User: The target is a Mor transcription activator domain-containing protein from Enterobacterales.

Target sequence: MQTLHPDYEQVQELLPESVQQIASLIGFPATSKLIQQFGGVQFRIGKGLRSSGQRRIALLQETLTPEQVALLMQHFSGEDLYIPRCQDAWRAWRNRCFLAEIEQLKAEGESLTMALTLLCPKYGIAATRAWELLRPRHSSCDSEQPSLF

Starting binder: ELYKFYLEFMEEVRKLAKRLGKPTKVFTKNFQLMQEYRKKLENASPEEQKRLIEEFRKEHRELMEKQIKEAEAAQ

All structures and binding effects discussed here are predicted by computation, not measured in a laboratory.

Does the variant with E to Y at position 11 and R to W at position 38 retain, exceed or fall short of the starting binder's binding?

Model: It is predicted to fall short, so the start remains the baseline. R38, in the binder's second helix, lies against target S24, I26 and G27 and hydrogen bonds to the backbone of L25 and I26. Binder E11, in the first helix, only grazes target Q74. The variant has no reliable pose. Losing arginine's bonds is a plausible cause, but the mutations are not separated.

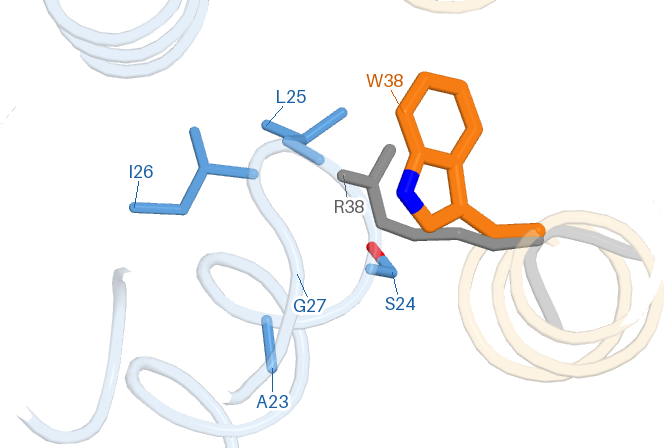
R to W at position 38, overlaid on the baseline pose, with the old side chain gray, the new one orange and target A23 through G27 blue. These views use one predicted model apiece and draw its polar contacts as dashes; the description keeps to bonds found in a majority of the models.

User: For Y to L at position 3, which way does binding move?

Model: Downward: predicted binding deteriorates. Y3, in the binder's first helix, rests on target E67, A70 and L71. With leucine, the binder cannot be placed confidently, and the old contacts alone do not explain why.

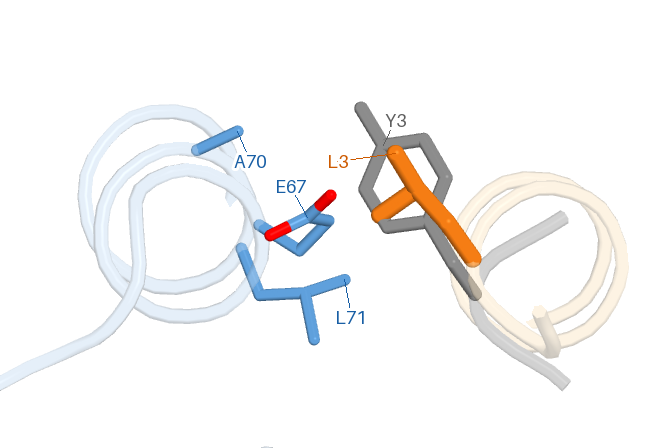
Y to L at position 3, beside target E67, A70 and L71.

User: Would R to F at position 38 make the binder better?

Model: Probably not; it looks worse in the prediction, with no dependable pose. Phenylalanine offers bulk, but its ring cannot donate the hydrogen bonds that arginine makes to the backbone of target L25 and I26, which probably accounts for the loss.

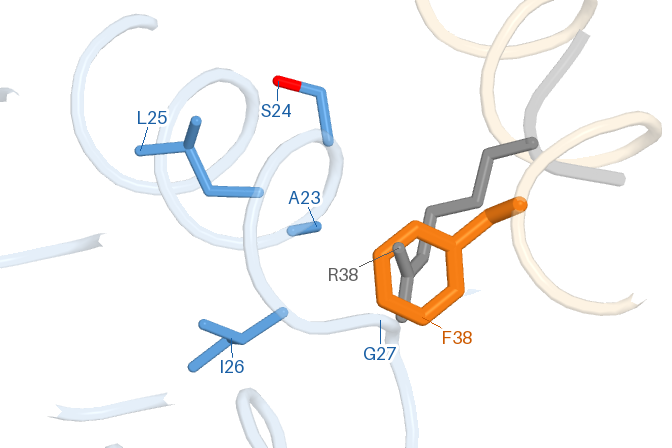
R to F at position 38, with target A23 through G27.

User: I'm deciding whether to order L to S at position 7. Does it bind better or worse than the baseline?

Model: Worse; computed binding drops. L7, in the binder's first helix, leans on target Q74, while serine's contacts are uncertain. A polar side chain with less tendency to form a helix may suit this spot poorly.

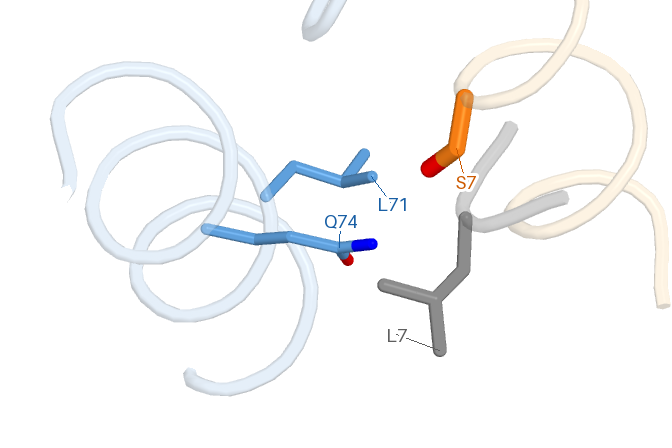
L to S at position 7, near target L71 and Q74.

User: Does R to L at position 38, with E to N at position 42, match, exceed or fall short of the baseline?

Model: Its modelled binding falls short. Binder E42, in the second helix, hardly reaches target G27, whereas binder R38 bonds to the neighboring target backbone. No trustworthy pose emerges. Leucine's inability to make those bonds is the likelier cause, though position 42 may contribute.

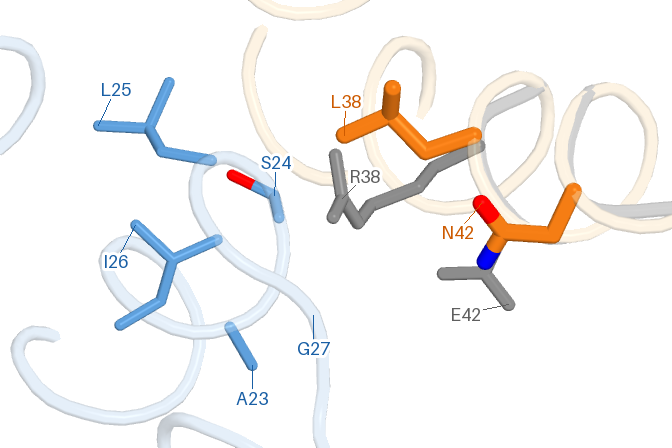
R to L at position 38 and E to N at position 42, overlaid on the baseline pose beside target A23 through G27.

User: In which direction does R to M at position 38 move binding?

Model: Downward: binding is expected to weaken. Methionine is long and flexible like arginine, yet gives no convincing pose. Target L25 and I26 sit at a helix end, where exposed backbone carbonyls typically welcome hydrogen bond donors and positive charge, so reach alone seems insufficient.

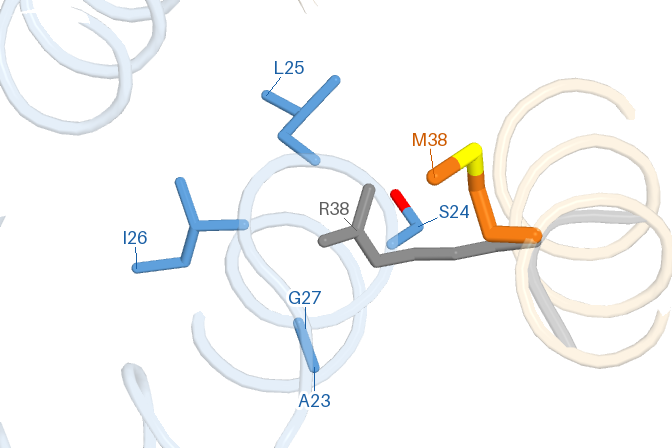
R to M at position 38, superimposed on the baseline pose with target A23 through G27.

User: Would Q to N at position 35, with E to L at position 42, improve the binder?

Model: Probably not; predicted binding is worse. Q35, in the binder's second helix, hydrogen bonds to the backbone of target S24 and touches target F28, while binder E42 only skims target G27. The new contacts are unresolved. Asparagine may be too short to keep the bond, but neither mutation is tested alone.

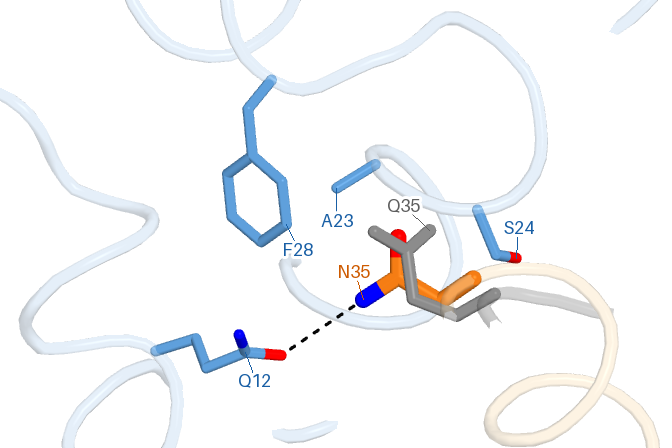
Q to N at position 35, among target Q12, A23, S24 and F28.

User: I'm considering ordering L to M at position 7 with K to R at position 39. Better or worse?

Model: Neither; computed binding is about the same, and the baseline stays. Methionine rests on target L71 where leucine meets Q74. In the binder's second helix, arginine still touches target E9 but lacks lysine's salt bridge, and binder Y3 loses target A70. Both mutations conserve their chemical character, which may be why they are tolerated.

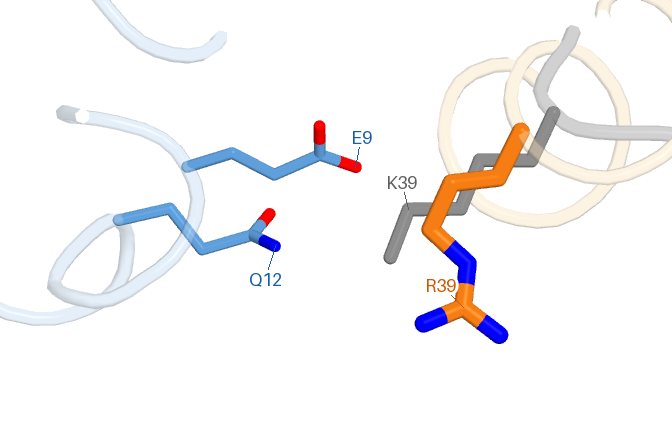
K to R at position 39, near target E9 and Q12.

User: Does L to A at position 7 retain, exceed or fall short of baseline binding?

Model: It is predicted to retain it, and is not carried forward. Alanine only brushes target L71 and Q74, so leucine's packing on Q74 appears dispensable. Since serine fares worse, nonpolar, helix-friendly character may matter more here than size.

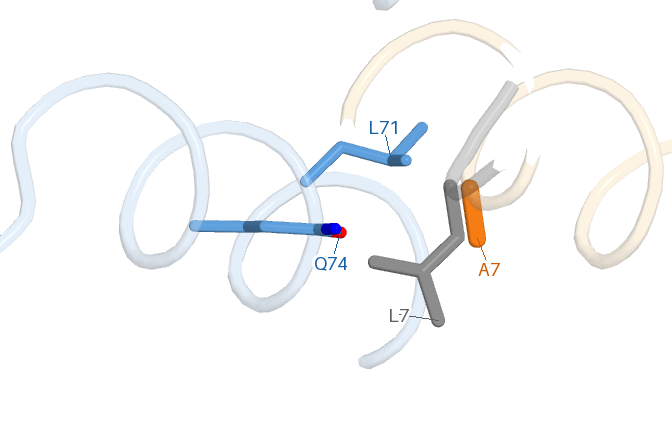
L to A at position 7, beside target L71 and Q74.

User: For F to I at position 31, what is the direction of any change?

Model: Downward: modelled binding declines. F31, in the binder's second helix, lies against target Q21 and H75, and the variant has no clear placement. A shorter, branched side chain probably cannot replace the ring's broad surface.

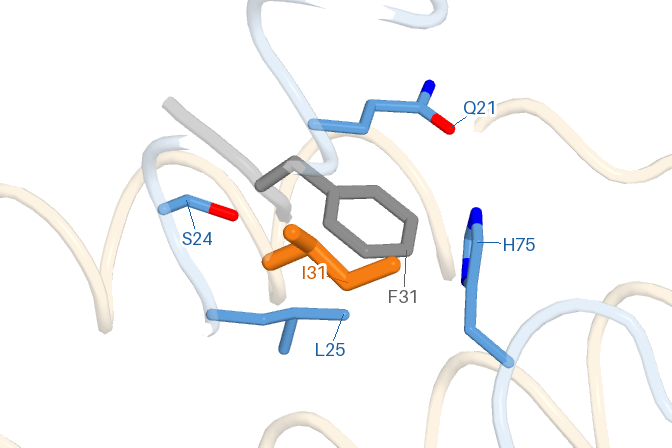
F to I at position 31, overlaid on the baseline pose with target Q21, S24, L25 and H75.

User: Would T to S at position 24 make the binder better?

Model: Probably, yes; predicted binding improves, and this becomes the baseline. At this second-helix position, threonine grazes target H75, while serine grazes target E17 in a shifted pose. Binder F9 moves from target L25 to target S24, binder M10 gains target Q21, and binder T28 gains target E13. Binder Y3 and Y6 lose target A70 and L71, respectively. The benefit may come from this repositioning more than from serine's own contact.

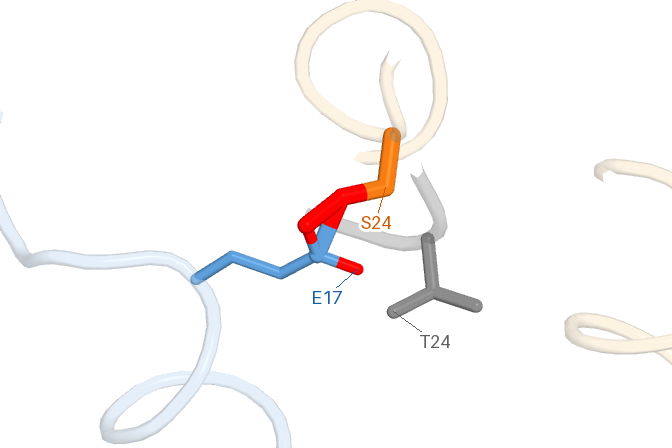
T to S at position 24 near target E17, with the previous binder overlaid on the new pose.

User: Before I order F to Y at position 9 with F to V at position 31, is it better or worse than the baseline?

Model: Far worse; expected binding drops sharply. In the baseline, F9 of the binder's first helix touches target S24, and binder F31 covers target E17, Q20 and Q21. The variant yields no credible pose. Losing the ring at 31 fits the isoleucine result, but the added hydroxyl at 9 may also hurt.

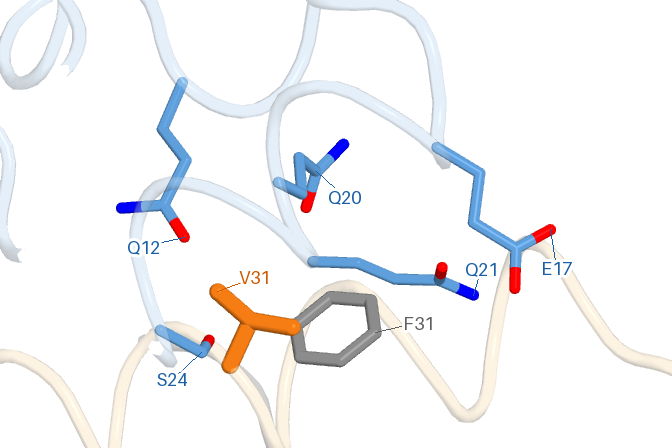
F to V at position 31, superimposed on the baseline pose with target Q12, E17, Q20, Q21 and S24.

User: Does Y to S at position 3 match, exceed or fall short of the baseline?

Model: It exceeds it in predicted binding and becomes the new baseline. Tyrosine contacts target E67 and L71, while serine keeps only L71. The ring appears unnecessary in this pose, although the contacts do not explain the gain. Leucine's poorer result comes from the starting binder, so the two replacements are not directly comparable.

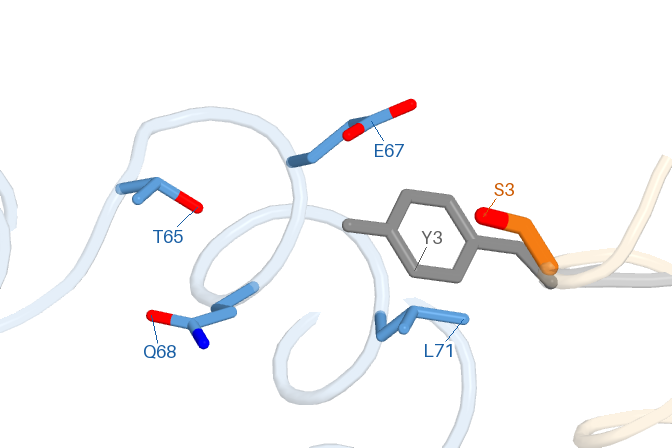
Y to S at position 3, with target T65, E67, Q68 and L71.

User: Which way does binding go with T to H at position 28 and Q to Y at position 35?

Model: Steeply downward, by prediction. T28, in the binder's second helix, touches target E13, while binder Q35 now bonds to the backbone of target A23 and rests on F28. The variant's placement is uncertain. Tyrosine may break that bond and crowd the site, though histidine's share is unknown.

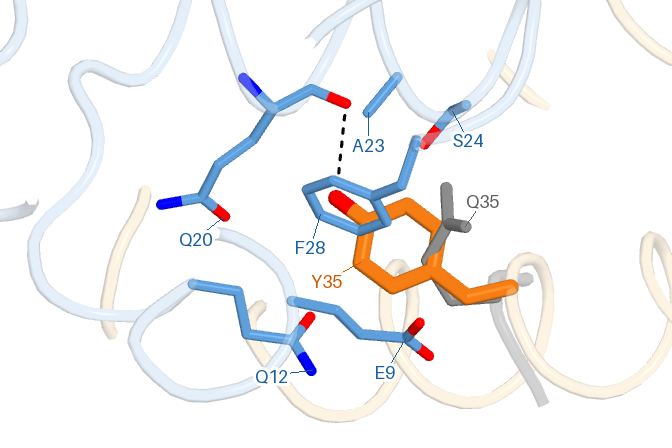
Q to Y at position 35, among target E9, Q12, Q20, A23, S24 and F28.

User: Would T to H at position 28, with F to N at position 31, help?

Model: Probably not; modelled binding looks worse. Histidine trades threonine's contact with target E13 for a hydrogen bond to Q12, and its backbone bonds to target Q20. Asparagine bonds to the backbone of target Q20 and touches target S24, replacing the ring's wider packing.

The binder's first helix gains contacts with target L71, L25 and S24. However, binder M34 loses target S24, and binder Q35 and R38 lose their bonds to the target backbone at A23 and I26, respectively. The new interactions apparently do not repay those losses, though neither mutation can be blamed alone.

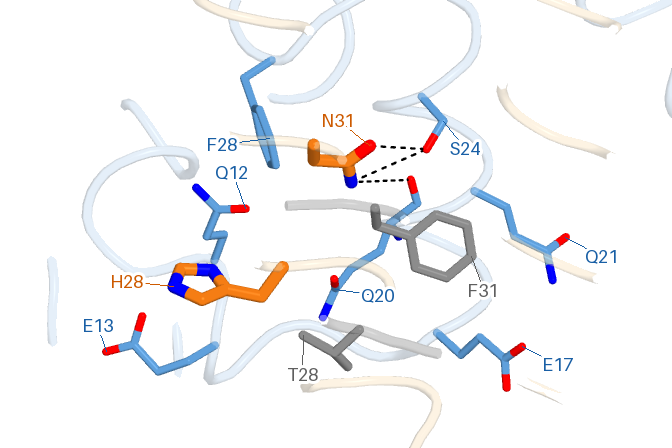
F to N at position 31 and T to H at position 28, with target residues including Q12, E13, Q20 and S24.

User: I might order M to N at position 10 with Q to K at position 32. Does it bind better or worse?

Model: Better; computed binding improves, and both mutations join the baseline. M10, in the binder's first helix, lies against target Q21, L25 and H75. Asparagine keeps H75 and hydrogen bonds to target S24. In the second helix, binder Q32 scarcely meets target Q12, whereas lysine rests against it and forms a salt bridge with target E13. Binder L7 also gains target L25, and binder F31 gains target S24. Either new polar interaction could help, but their effects are not separated.

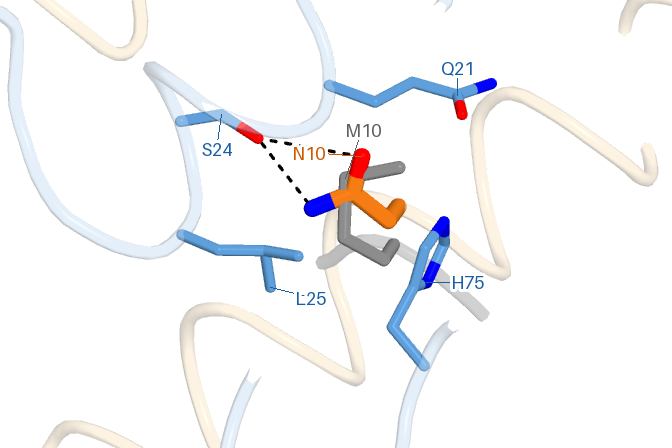
M to N at position 10, beside target Q21, S24, L25 and H75.

User: Which design is best overall?

Model: The one combining Y to S at position 3, M to N at position 10, T to S at position 24 and Q to K at position 32. It is predicted to bind far better than the start, with a confidently modelled interface.

Final binder: ELSKFYLEFNEEVRKLAKRLGKPSKVFTKNFKLMQEYRKKLENASPEEQKRLIEEFRKEHRELMEKQIKEAEAAQ

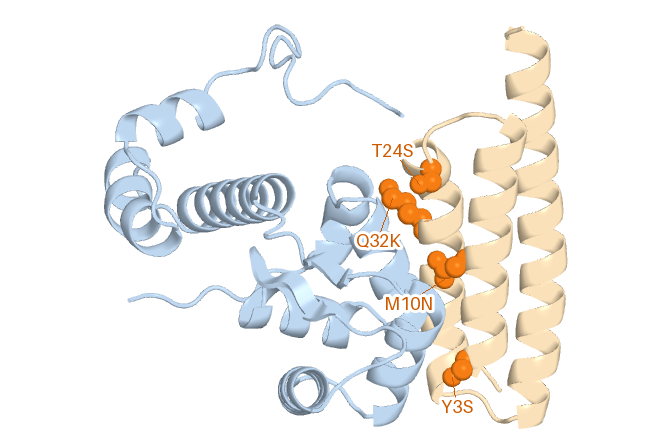
The final complex, with the target pale blue, the binder pale orange and side chains that differ from the start as orange spheres.

User: What does this target want from a binder?

Model: The predictions favor a second helix that hydrogen bonds to the target's backbone, with arginine at 38 reaching target S24, L25 and I26, and glutamine at 35 reaching target A23. They also favor phenylalanine at 31 against target Q20, Q21 and S24. Lysines at 32 and 39 complement acidic target E13 and E9, while small polar residues at binder positions 24 and 28 bond to target E17 and Q20.

On the first helix, the favored design has serine at 3 against target L71 and asparagine at 10 bonded to target S24. Binder Y6 and F9 cover target L25 and S24, and binder L7 spans target L25, L71, Q74 and H75, although alanine is tolerated there in the starting binder.

The predictions argue against hydrophobic replacements at 38, giving up the ring at 31 and, at least in the starting binder, serine at 7 or leucine at 3. Replacing glutamine at 35 also looks risky, though that evidence comes only from paired mutations.